# Nanobody variants against a Kurthia leucine-rich repeat protein

Target, a leucine-rich repeat family protein from Kurthia: MFSNAEGQMTCVDLSEQQLTCFPNELFLQTELEELNLSHNQIEEMPAEVGLLQNLSGALHVEYNQMKELPSTIGNLHKLKSLNISHNQFVQIPEEIGMLIQLTHLSIDHNQIMTIPRSFYTLVHLKEFYAGYNQIAEIQDFTPSFSSLEVLDLQANQLKRFPGKMFKCQALKVLNMRGNQVTEVPSELLQLTNLQELDLRDNPIEDVPPWLDILVERGCNVQI

Starting nanobody (VHH): QVQLVESGGGLVQPGGSLRLSCAASGFTFSDYAMTWVRQAPGKGPEWIATITVYAIEYYDDSTKGRFTISRDNAKNTLYLQMTSLKPEDTALYYCAKGNPYMFPRSRRMFKYRGPGTQVTVSS

The two are predicted to dock like this:
Amino acid sequence: MFSNAEGQMTCVDLSEQQLTCFPNELFLQTELEELNLSHNQIEEMPAEVGLLQNLSGALHVEYNQMKELPSTIGNLHKLKSLNISHNQFVQIPEEIGMLIQLTHLSIDHNQIMTIPRSFYTLVHLKEFYAGYNQIAEIQDFTPSFSSLEVLDLQANQLKRFPGKMFKCQALKVLNMRGNQVTEVPSELLQLTNLQELDLRDNPIEDVPPWLDILVERGCNVQI
Amino acid sequence: QVQLVESGGGLVQPGGSLRLSCAASGFTFSDYAMTWVRQAPGKGPEWIATITVYAIEYYDDSTKGRFTISRDNAKNTLYLQMTSLKPEDTALYYCAKGNPYMFPRSRRMFKYRGPGTQVTVSS
């Protein structure tokens, strides 16, 4: 538990407390900069979460039983990290795109079927973890993802690589293990910073010989 | 149960080097981000560095360029190589187990941490 210079509590860790509800008293603590509610039994994130507008570090709610994010999540405009993994989320609201300061987003181990179009406004995103969902298609990336270093899409239902992903020039890690991909695009050669490529457990019939170029650059290619 | 045991601390002169180790057991080490934190007498915990599950390294500005975090997943061991040590680096150094994909600069209290190893830099 940390405080600012005025003695106000700015970092709260309520993880592993067997909570069944989001604690209402937190909404009075508007100077909170980080909040950890991970590893509880919380079933709902109330709309009042949007009152915590000084959250400028991380919001951790992973390992709970939540099913919906309120649209007021978009009011957390200073937030740099959001972890909602290991819940029961089915969809992500378009308001996620209002979190323009995000550098880290974890939505893995849910039941998410689609990524909202506004996601591509997250220009500062460095690490995106979306594995173990039900995502069948990801829209073409835009040039705005120039900071993305980690893209983990393992264990989804993707039939192809995300379109225009070669525009993510900072990308170091691409995990596509356990999808339904049949072809590997040669555009991956444009990712000159790529260090890890995991393509295991995909129905790839012909391993392209140009993958050796990635290996010669020092990329760990698993197929 | 999670166990983390730090070693490699000691007394060193300014400008010197030390390598800290953290032996981990009781969890699947490779699945978690790992962090070094220090605490000087009379101060709160200070985050130093985090290494993610994909070995991406993050550093606090005060130690950037002087400290290097690394991990050996085959040995379940976390390392901190410290060089160009200064008297202000004197502290008790802990390793801590993060959650997978943890935001590396979090100021949160770490529930799963070791007892620490003392580093003393004296002129």

The site spans the target's repeated strands and adjoining loops. The binder's CDR2 loop lies against target Y129, V150 and V173, while CDR3 reaches across target H104 toward the acidic E33 and E34. Numbering is sequential along each chain, without an antibody scheme.

Nothing here is measured; all structures and outcomes are computed. Each mutant is compared with the parent sequence, meaning the best design so far.

## 1. S106H

Binder S106, in CDR3, hydrogen-bonds to target E34. Our model estimates that S106H greatly diminishes binding. The mutant cannot be placed reliably on the target, perhaps because a ring does not fit where the small hydroxyl does.

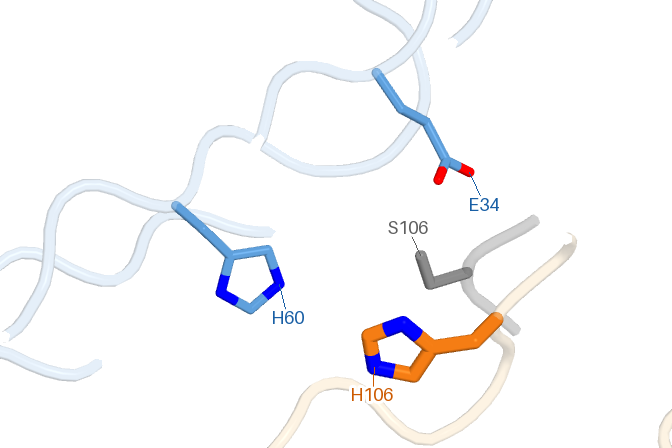
S106H near target E34 and H60, with the old side chain gray, the new one orange and target residues blue. In every panel, a dashed line is a polar contact in that particular model; the text counts only contacts that most of the models share.

## 2. P104V

Binder P104, also in CDR3, rests against target H104. The P104V mutant is predicted to bind far worse. No dependable complex emerges. Valine is similarly nonpolar, so proline's shape or backbone restraint may be what is missed.

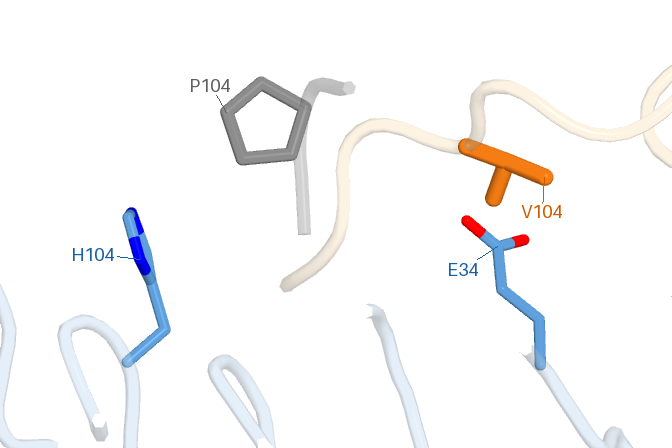
P104V laid onto the earlier design's pose, with target E34 and H104.

## 3. Y101G

In CDR3, binder Y101 lies against target D108 and Y129. The predicted effect of Y101G is to weaken binding. The bound arrangement becomes uncertain, plausibly because glycine offers nothing to replace the aromatic surface.

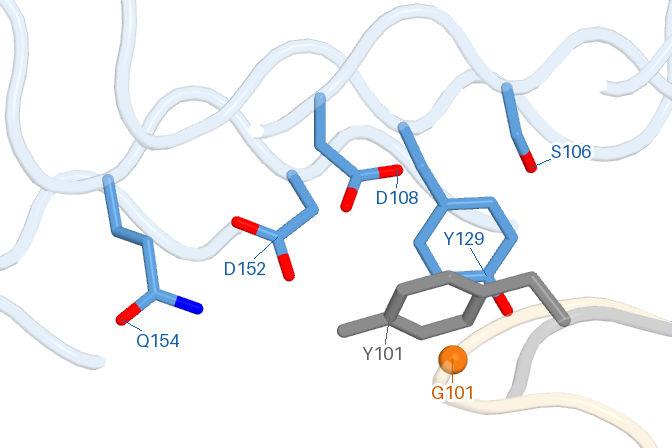
Y101G with target D108, Y129 and their neighbours.

## 4. S106K

This swap puts lysine in place of the binder serine that bonds to target E34. With S106K, affinity is expected to fall sharply. The model finds no convincing placement. A charge complementary to the glutamate apparently cannot make up for the extra length.

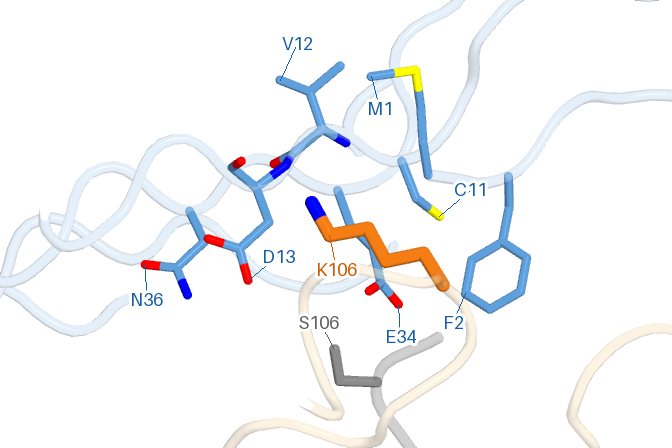
S106K laid onto the earlier design's pose, near target D13, E34 and N36.

## 5. Y58R

Binder Y58, in CDR2, hydrogen-bonds to target H104 and E127 and leans on that histidine. Our model estimates that Y58R severely reduces binding. The mutant's contacts cannot be assigned with confidence. Arginine can donate hydrogen bonds, but probably cannot mimic a rigid ring tipped with a hydroxyl.

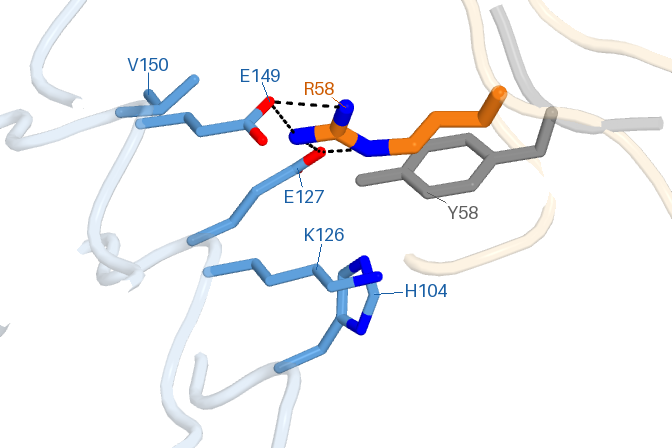
Y58R with target H104, K126, E127, E149 and V150.

## 6. F103W

Binder F103, in CDR3, sits among target G57, A58, K80, S81 and H104. The F103W mutant is predicted to bind better and becomes the parent sequence. Tryptophan keeps those contacts and also reaches target E34. The small glycine, alanine and serine likely leave room for its broader ring system.

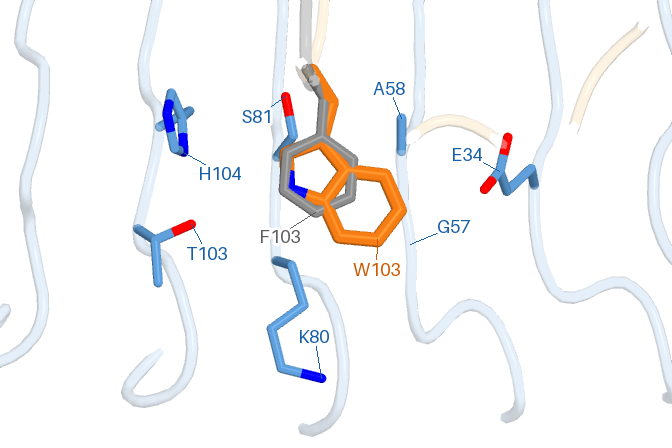
F103W with target E34, G57, A58, K80, S81 and H104.

## 7. R107H

In CDR3, binder R107 touches target C11, forms a salt bridge with E33 and makes a backbone hydrogen bond to E34. The computed effect of R107H is to weaken binding. Histidine holds no lasting contact, and binder W103 leaves target E34. Binder R108 takes up target F2, C11 and E33, apparently without fully compensating.

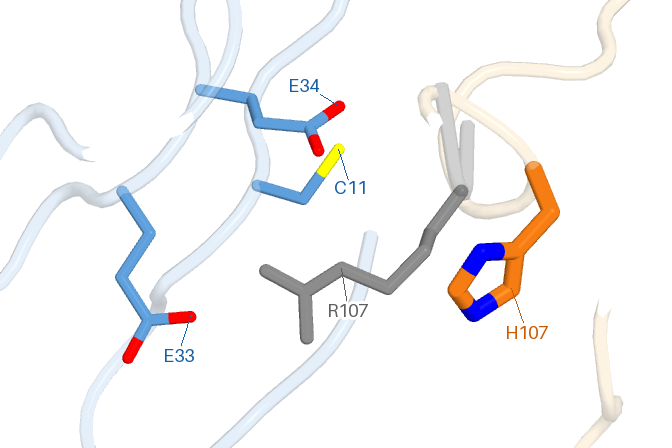
R107H with target C11, E33 and E34.

## 8. P104Y

Tyrosine replaces the binder proline that meets target H104. With P104Y, affinity is expected to drop steeply. As with valine, no reliable complex forms, supporting the inference that proline sets the shape of CDR3.

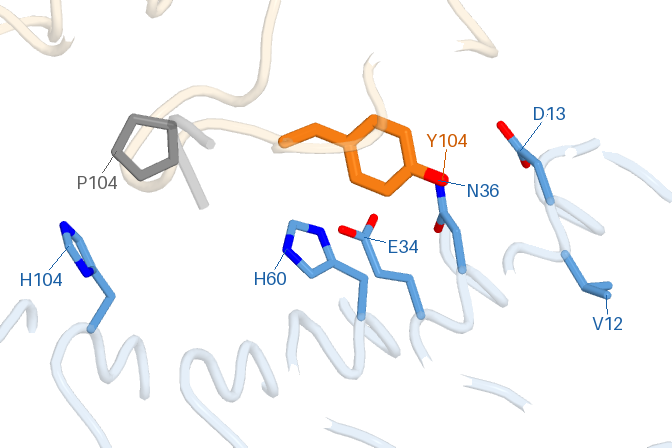
P104Y laid onto the earlier design's pose, near target E34, N36, H60 and H104.

## 9. N99D

Binder N99, early in CDR3, hydrogen-bonds to target E62. Our model estimates that N99D boosts binding, so it joins F103W in the parent sequence. The aspartate sits near the like charge of target E62, while binder R107 loses its hold on target C11 and E33. These contacts do not explain the gain.

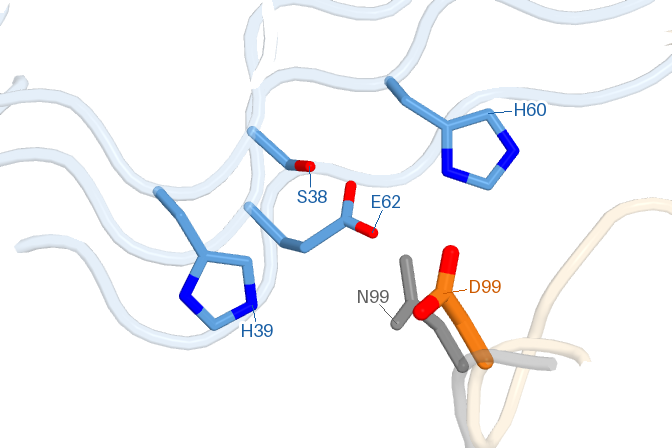
N99D with target S38, H39, H60 and E62.

## 10. R108L

Binder R108, in CDR3, only grazes target F2, E34, N36 and H60. The R108L mutant is predicted to bind better, and the swap is carried forward. Leucine settles against target C11, V12, D13 and E34, suggesting that a compact nonpolar group suits this strand surface. Elsewhere, binder D99 gains a hydrogen bond to target H39, binder Y101 a backbone hydrogen bond to target N83, and binder M102 a contact with target H60.

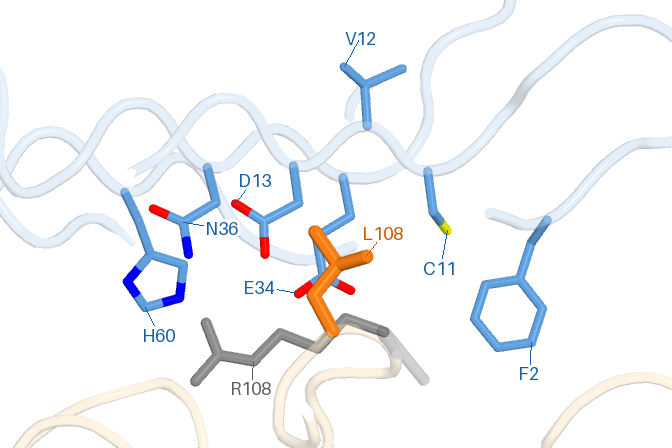
R108L with target C11, V12, D13, E34 and nearby residues.

## 11. Y58T

Binder Y58 still bonds to target H104 and E127, and now lies against K126 as well as H104. The modelled effect of Y58T is to weaken binding greatly. Threonine makes no persistent contact, and the hydrogen bonds to target H39 and N83 disappear, despite some new CDR3 contacts. Its hydroxyl probably lacks the reach that the ring provides.

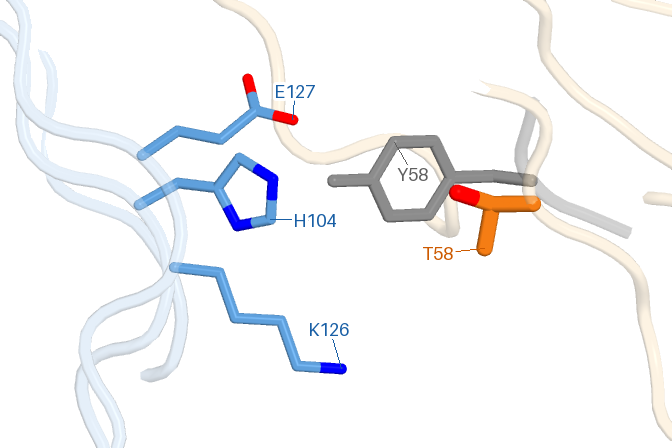
Y58T with target H104, K126 and E127.

## 12. S106R

Binder S106 retains its hydrogen bond to target E34 in the parent sequence. With S106R, predicted affinity decreases greatly. Arginine finds no stable partner, and binder D99, Y101 and R107 also lose hydrogen bonds. Together with histidine and lysine, this suggests that the position accommodates larger, basic side chains poorly.

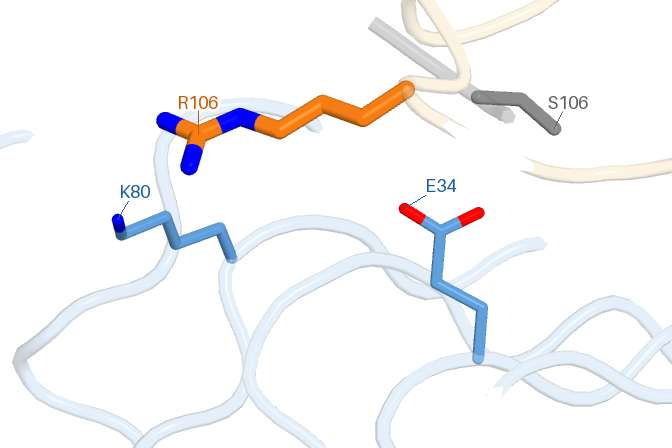
S106R with target E34 and K80, the old binder laid onto the new pose.

## 13. Y101A

Binder Y101 contacts target D108 and Y129 and has a backbone hydrogen bond to N83. Our model estimates that Y101A diminishes binding. Alanine touches target S106 and Y129, its backbone bond shifts to target S81, and binder W103 loses target A58 and H104. As with glycine, removing the ring may let the loop slip.

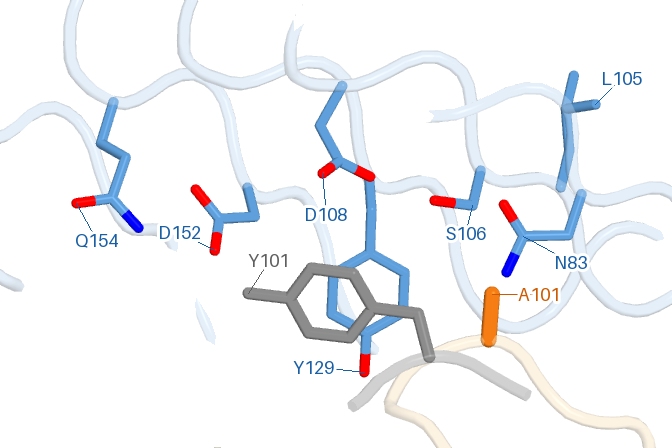
Y101A with target N83, S106, D108 and Y129.

## 14. D99P

Binder D99 hydrogen-bonds to target H39 and remains near E62. The D99P mutant is predicted to bind about equally, so the parent sequence keeps aspartate. Proline only brushes target H60 and E62. Binder W103 and L108 gain packing while M102 and Y112 lose some, changes that may cancel.

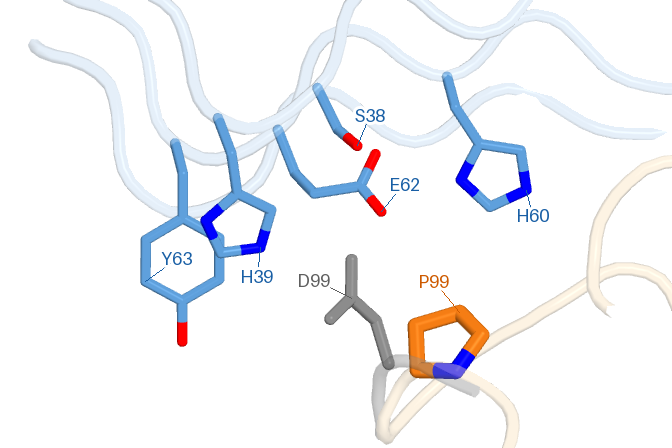
D99P with target H39, H60, E62 and their neighbours.

## 15. D99R

This swap reverses the charge of binder D99, beside target H39 and E62. The predicted effect of D99R is to weaken binding. Arginine forms a salt bridge with target E62 and a hydrogen bond to S38, but binder K111 and Y112 lose contacts with target S15 and E16, respectively. Its length may disturb the other end of CDR3.

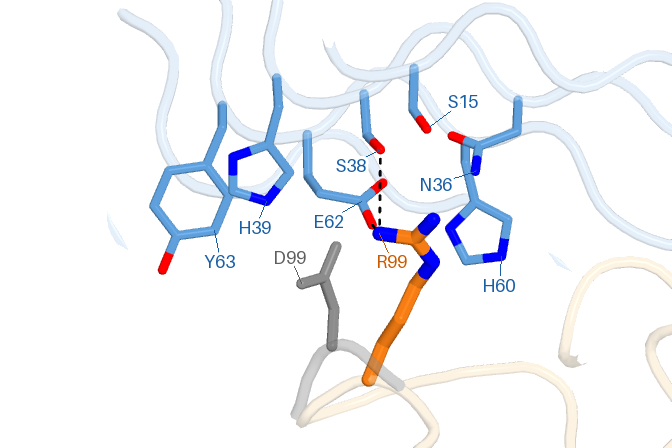
D99R with target S15, S38, H39 and E62.

## The resulting design and the target's preferences

The best design, F103W/N99D/R108L, is predicted to bind far better than the start, with a confidently modelled interface.

Final sequence: QVQLVESGGGLVQPGGSLRLSCAASGFTFSDYAMTWVRQAPGKGPEWIATITVYAIEYYDDSTKGRFTISRDNAKNTLYLQMTSLKPEDTALYYCAKGDPYMWPRSRLMFKYRGPGTQVTVSS

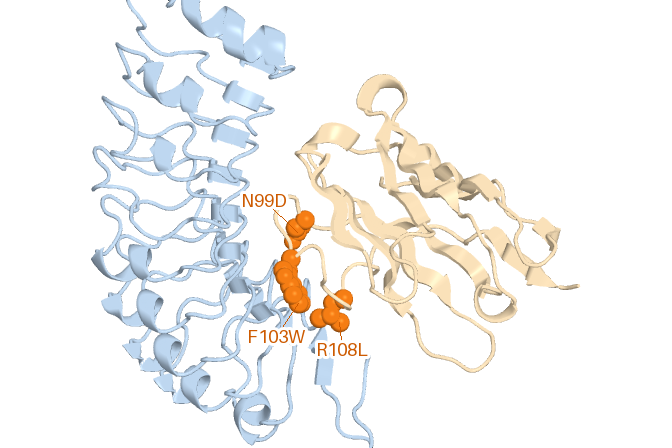
The final complex, with the target pale blue, the binder pale orange and side chains that differ from the start as orange spheres.

The predictions favor aromatic binder residues across the target's strands: tyrosine at 58 for target H104 and E127, tyrosine at 101 for target D108 and Y129, and tryptophan at 103 over target G57, A58 and S81. Within CDR3, they also favor proline at 104, a small serine at 106 facing target E34, arginine over histidine at 107, and leucine at 108 against target C11 and V12. Aspartate and proline serve about equally at binder position 99. Binder Y54, I56, M102, K111 and Y112 also make contacts, but no mutant tests them.

The swaps to avoid, according to the model, are those that remove the rings of binder Y58 or Y101, replace P104, or put a large basic residue at 106. Charge matching alone is a poor guide to this surface: lysine or arginine at binder position 106, and arginine at 58 or 99, all lower predicted binding despite a nearby target glutamate.